Client: My target is a ChbG/HpnK family deacetylase from Paenibacillus.

Target sequence: MSDQGGKHVNEKLSDGPNERLLIVNADDLGITQSTNRAICELFQKGAITSASIMMPCESAREAADLCVRNGITDIGVHFTLTGNAYMPVYRERRLHSLTDANGYFHQDTELLEKNADTEEVWLELEAQLQAVISSGIQPTHADSHAGSLFGLFAGRDFLEIALELCGKYGVPFNLPLKIVEEPSFSDSQ

Starting minibinder: MITLTVIIDDRQFNVYIYATDDDRYVIILEDDDDAYPAIRDVDGDNLGSDLADLIDDLINAVPRP

Predicted starting complex, target first:
């Protein structure tokens, strides 16, 4: 059965009559120090089930250190190819098809889809995966920032690259699912 | 701003959390088909529990597939 347009629900995982399939993933871990602290607090309170880290972001190293220090393990790679505040993680050469004249990613996903060179996409997505691993995190999953891998804006997807890289590193390309029991509906008021 | 992707069985929601004042927050729930009232004036100390309550409410409201 084909994937339902990027949905992260698995129909066969729930067995019990009260069991529900739950994902609560905090996107964009690493974007700022305040976001990092808030996500860590949400983990500690049990309010989220996972998060995904944006390695091109300035606060990404702090986010990784915070997770390692606090024993937070449900962390994935938030594959990032757009956002004009961010630069590629890959630094051995300039990735001209992915960046503007100043070396920042395109803001517009349509421009990414039209201009991207597949070799440069491979190099950058692999660099993001490797950077998460190097930071001391074993990624539990990978997902897409702004839906930029799915071809939604100019019809050009990068899914084959993302799936092949995820296969190479043994990382599922979807959000990690939890099975939860349906919470009791409280009538305590 | 924090963005949460929330998936319950086969249904997806987005939750946005942003600060409005000193340690005060707004939680916005969004899906494709429905507009929901924002949860306003959330104290930072209650953010986790208020979010957990929202998720529990969603689990109870989403029909089983």
């Amino acid at each position: 059965m084909s994937d339902q347009g990027g949905k992260h629900v698995n129909e066969k995982l729930s067995d019990g009559p009260n069991e529900r399939l739950l994902i609560v993933n905090a996107d964009d871990l690493g974007i700022t120090q305040s976001t990092n602290r808030a996500i860590c607090e949400l983990f500690q309170k049990g309010a989220i089930t996972s998060a995904s880290i944006m390695m091109p972001c300035e606060s990404a190293r702090e986010a990784a250190d915070l997770c390692v220090r606090n024993g937070i393990t449900d962390i994935g790679v938030h594959f990032t190819l757009t956002g004009n505040a961010y630069m590629p993680v890959y630094r051995e050469r300039r990735l001209h098809s992915l960046t503007d004249a100043n070396g920042y990613f395109h803001q517009d996903t349509e421009l990414l889809e039209k201009n991207a060179d597949t070799e440069e996409v491979w190099l950058e997505l692999e660099a993001q995966l490797q950077a998460v691993i190097s930071s001391g995190i074993q990624p539990t999953h990978a997902d897409s920032h702004a839906g930029s891998l799915f071809g939604l804006f100019a019809g050009r997807d990068f899914l084959e690259i993302a799936l092949e890289l995820c296969g190479k590193y043994g990382v599922p390309f979807n959000l990690p699912l939890k099975i939860v029991e349906e919470p009791s509906f409280s009538d305590s008021q | 701003m924090i963005t949460l992707t929330v998936i319950i069985d086969d249904r997806q929601f987005n939750v946005y959390i942003y600060a409005t004042d000193d340690d005060r927050y707004v939680i916005i729930l969004e899906d494709d088909d429905d507009a929901y009232p924002a949860i306003r004036d959330v104290d930072g100390d209650n953010l986790g529990s208020d979010l957990a309550d929202l998720i529990d409410d969603l689990i109870n409201a989403v029909p089983r597939p």

How does the binder sit?

Consultant: Its first strand pairs with the target's backbone: binder T3, T5 and I7 hydrogen-bond to target D27, N25 and I23. Just beyond, binder D9 bonds to target L21 and forms a salt bridge with R20. The binder's helix lays L51, I55 and I59 over a patch including target L22, V24, L42 and A47. All structures and outcomes here come from computational prediction, not from measurement.

Client: What does the first trial, I2A+L4I+D10E+L47V, do?

Consultant: Predicted binding is much weaker. Binder A2 loses the packing I2 had against target A38 and I39, I4 keeps target A26 but loses I48, and E10 leaves target V9. Reduced hydrophobic contact may be responsible, though no single mutation can be blamed.

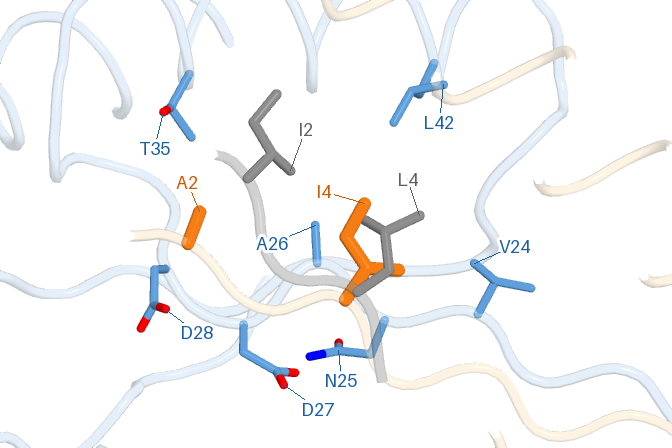
L4I and I2A near target A26 and T35, with old side chains gray, new ones orange and target residues blue. The close-ups each come from a single predicted structure, whose polar contacts are dashed; the text goes by what most predictions agree on, which may be fewer bonds.

Client: And I2M+L4Y+V62L+R64M?

Consultant: The modelled interaction gets far weaker. Binder Y4 adds contact with target L42, but M2 only grazes the target helix. In the binder's tail, L62 loses the backbone hydrogen bond to target R20, and M64 loses the links to target P17 and E182. These losses may outweigh the added aromatic packing.

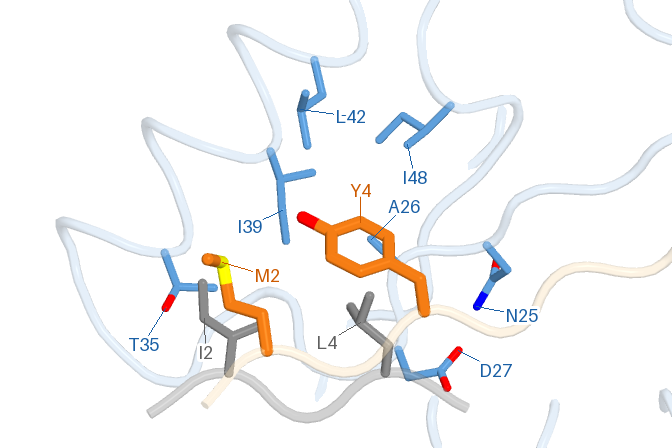
L4Y and I2M beside target A26, I39, L42 and I48.

Client: What about I59V alone?

Consultant: Predicted binding is about the same, so the start remains the running best. The shorter valine keeps its backbone bond and packing with target R20 but no longer reaches L22, E182 or P183. Binder R64 also loses its salt bridge to target E182, which suggests these contacts are dispensable.

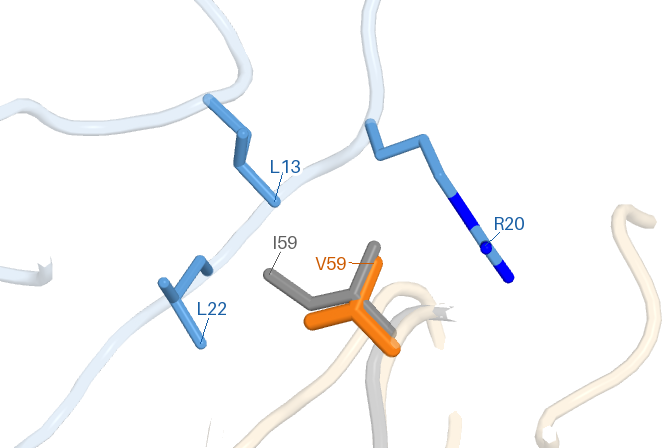
I59V near target R20 and L22, with the old binder laid onto the new pose.

Client: How does T5F+I7Y+D10Y+D56M fare?

Consultant: The predicted effect is strongly negative. Strand pairing survives, but binder F5 lacks threonine's hydroxyl and loses the hydrogen bond to target D27. Binder Y10 trades target V9 for L21, and M56 leaves target P183. Backbone pairing alone seems insufficient, although the individual effects cannot be separated.

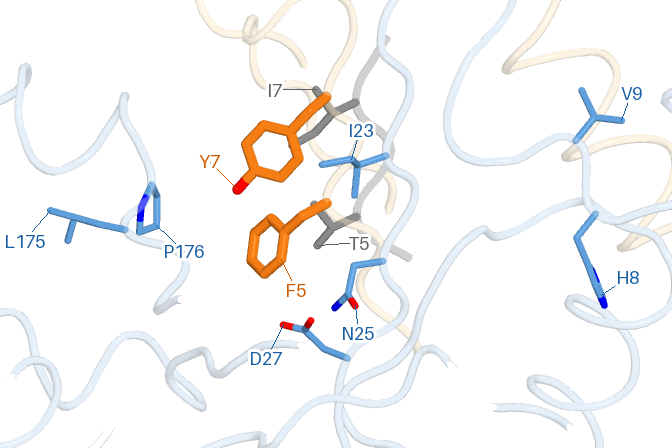
I7Y and T5F alongside target I23, N25 and D27.

Client: What happens with P63R, in the tail?

Consultant: Predicted binding is weaker. Proline only brushed target R20, whereas arginine packs against it and bonds to the backbone of target L21, bringing two positive charges together. The pose shifts, and binder I55 loses target L22 while I59 loses its bond to target R20. Repulsion or the loss of proline's rigidity could be the cause.

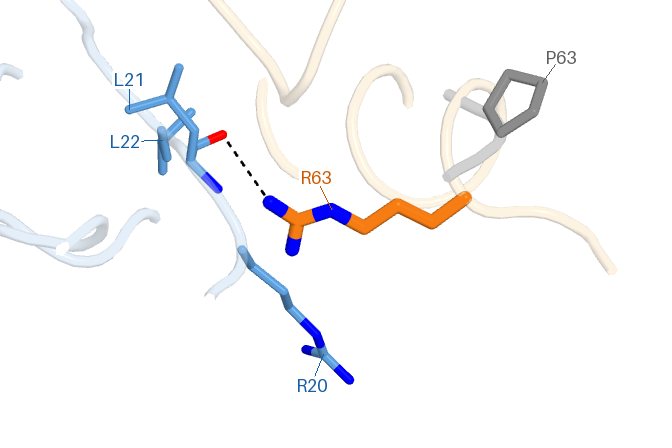
P63R beside target R20, L21 and L22.

Client: And T3P, in the first strand?

Consultant: The modelled interaction gets stronger, making this the running best. Binder P3 keeps the backbone bond with target D27 and extends its packing to D28. Proline cannot donate a backbone hydrogen bond, but its carbonyl can accept one, and its ring may steady the start of the strand. The pose also shifts, bringing binder Q12 against target K178, so the gain may not be purely local.

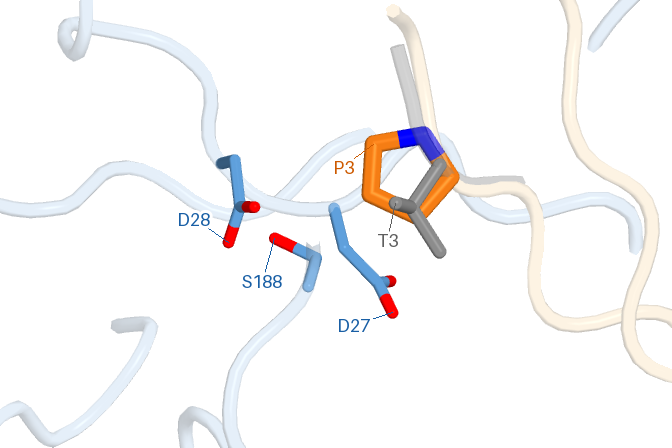
T3P next to target D27 and D28.

Client: With P3 carried forward, what does I8Y+E30M+D32Q+L47F do?

Consultant: It makes predicted binding much weaker. Binder Y8 packs against target R20 and L22, F47 moves from target L42 to A47, and positions 30 and 32 lose their faint contact with target K178. Binder D9 also loses its salt bridge to target R20, perhaps because the bulky ring next door disturbs it.

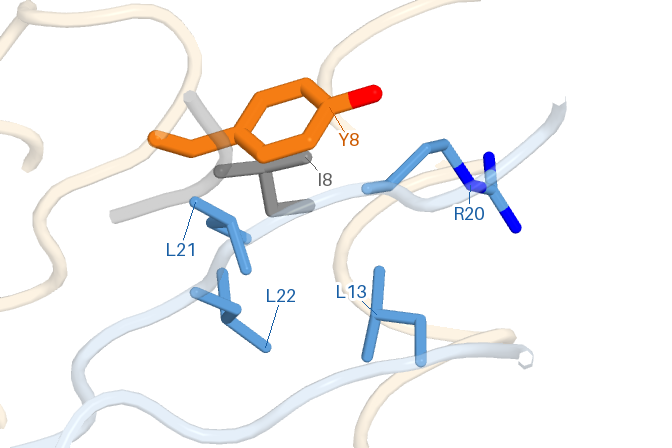
I8Y near target R20, L21 and L22.

Client: What about M1F+I8E+I59K+R64Y?

Consultant: This trial has a large negative predicted effect. Binder E8 forms a salt bridge with target R20, but binder D9 loses its own, along with its backbone pairing to target L21. Binder F1, K59 and Y64 make no lasting contact. The new charge pair apparently cannot make up for the disrupted network.

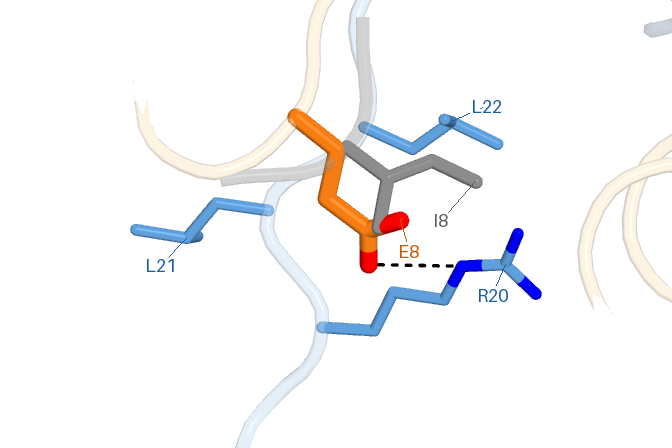
I8E beside target R20, L21 and L22.

Client: And D9K on its own?

Consultant: The modelled interaction becomes far weaker. Aspartate paired with target R20 and hydrogen-bonded to L21, while lysine merely skims L21. Binder I59 and V62 lose their backbone bonds to target R20 as well. This isolated mutation suggests that the acid holds that arginine where other parts of the binder can engage it.

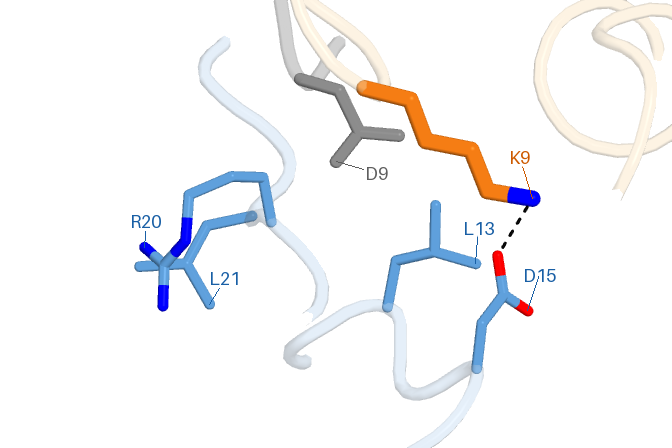
D9K near target R20 and L21.

Client: What comes of I7T+I8K+E30Q+R64F?

Consultant: Predicted binding is much weaker, and the binder cannot be placed reliably, so there are no new contacts to interpret. Previously binder I7 packed against target I23, and binder I8 lay near target R20. A more polar strand with a positive charge near that arginine might fit poorly, but this is conjecture.

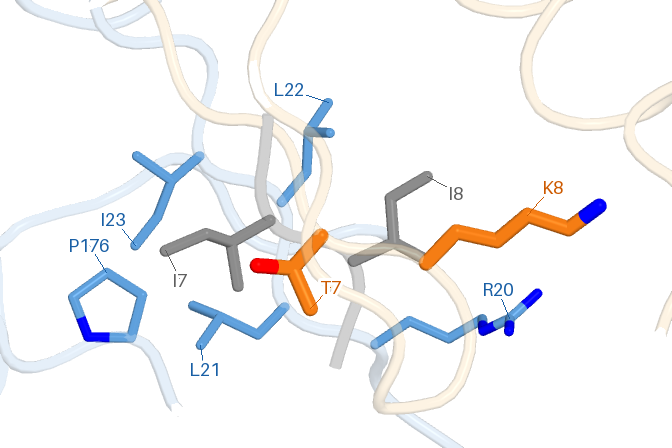
I7T and I8K near target R20 and I23, with the variant laid onto the earlier design's pose.

Client: How about M1Y?

Consultant: The predicted effect is negative. Methionine lightly touched target T35 and S188, and tyrosine keeps only the touch on T35. Binder Q12 also loses its packing against target K178. These small changes do not clearly explain the result.

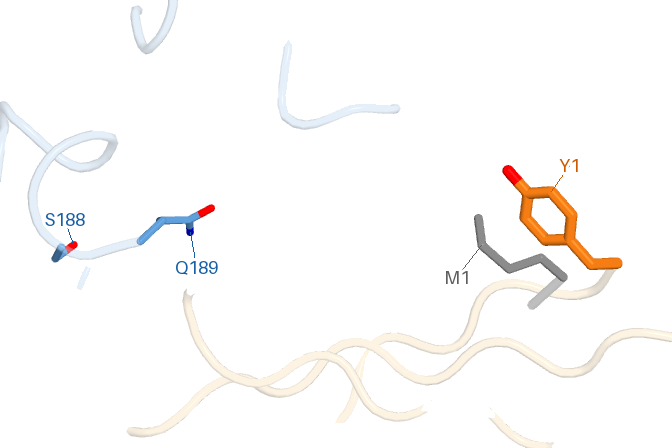
M1Y near target S188 and Q189.

Client: What does D10R+G48A+A52I+N60R do?

Consultant: Predicted binding is stronger, and all four mutations join P3 in the running best. On the binder's helix, A48 rests against target K45, which glycine hardly reached, and I52 reaches target A47, where alanine had no stable contact. Binder R10 and R60 make no persistent contact. Better filling between helix and target is a plausible reason, and alanine also favors helices, but no mutation is tested alone.

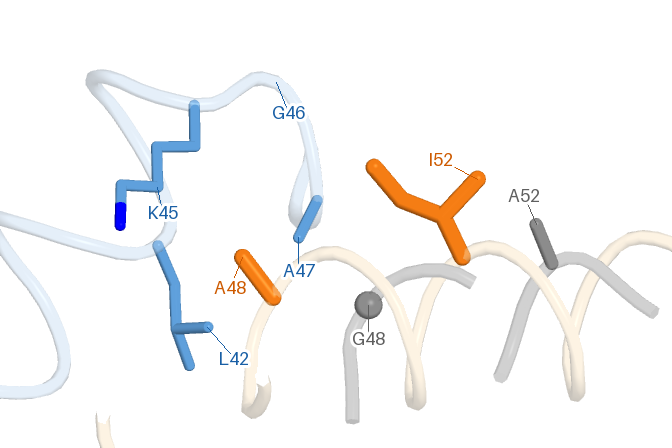
G48A and A52I facing target K45 and A47.

Client: From that design, what about R64Q?

Consultant: The predicted effect is essentially neutral, so R64 stays. Glutamine still packs against target R20 and removes the pairing of like charges, while binder I7 loses contact with target L177. That repulsion does not appear to be a major burden.

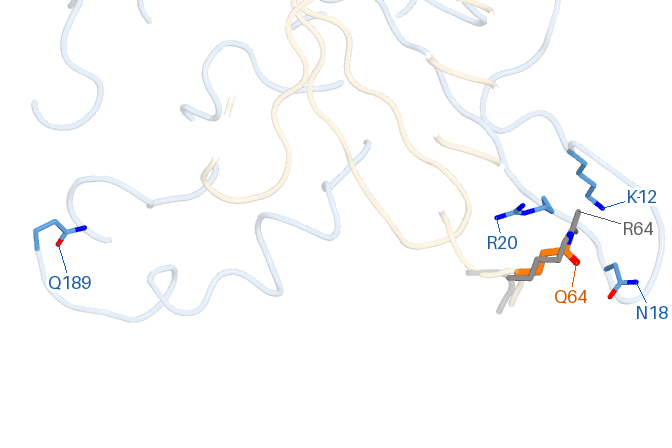
R64Q near target N18 and R20.

Client: And V6A?

Consultant: The modelled interaction gets weaker. Binder V6 packed against target V24, whereas alanine only grazes I23 and V24. Binder I7 and Q12 also lose their contacts with target L177. Valine's branched side chain probably both fills this spot and favors the strand shape.

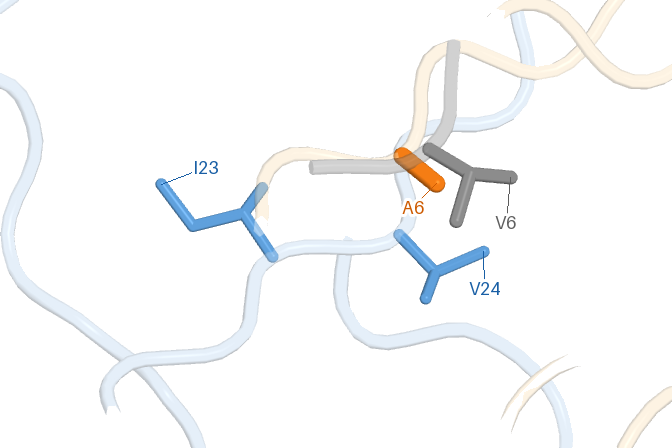
V6A opposite target I23 and V24.

Client: What happens with R11Q?

Consultant: Predicted binding hardly changes, and the mutation is not kept. Either side chain only brushes target L177. Binder Q12, N14 and Y16 gain contacts with target K178, V180 and P183 respectively, so extra contacts need not bring a benefit.

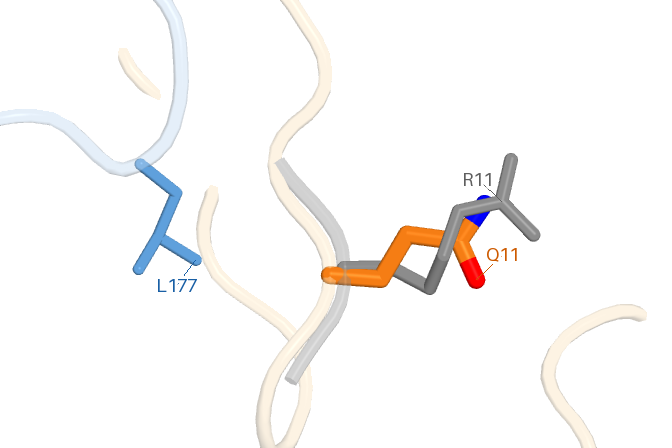
R11Q near target L177, with the old binder laid onto the new pose.

Client: Which design is best overall?

Consultant: The one carrying T3P+D10R+G48A+A52I+N60R. Its predicted binding is stronger than the start's, and its interface is modelled with confidence.

Final sequence: MIPLTVIIDRRQFNVYIYATDDDRYVIILEDDDDAYPAIRDVDGDNLASDLIDLIDDLIRAVPRP

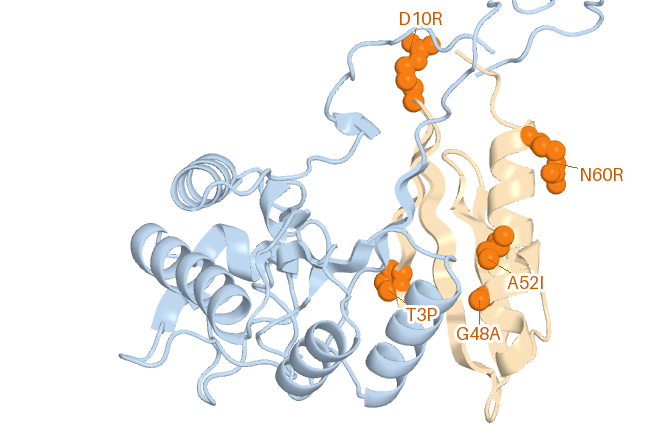
The whole final complex, with the target pale blue, the binder pale orange and side chains that differ from the start as orange spheres.

Client: So what does this target want from a binder?

Consultant: The predictions favor a strand that pairs with target I23, N25 and D27, followed by an acidic residue at target R20. Single mutations support aspartate over lysine at binder position 9, valine over alanine at 6, and proline over threonine at 3. Keeping hydrophobic binder I2, L4 and I7 also looks favorable, though that evidence comes from combined mutations.

On the binder's helix, the predictions favor nonpolar side chains: L47 and L51 against target L42, I55 against target L22 and V24, and probably A48 and I52 against target K45 and A47. Binder position 59 tolerates valine, and positions 11 and 64 tolerate glutamine. They disfavor reversing the charge at 9, shrinking 6, and placing arginine at 63 or tyrosine at 1. Bulky or charged residues at 8 are also suspect, although they appear only alongside other mutations.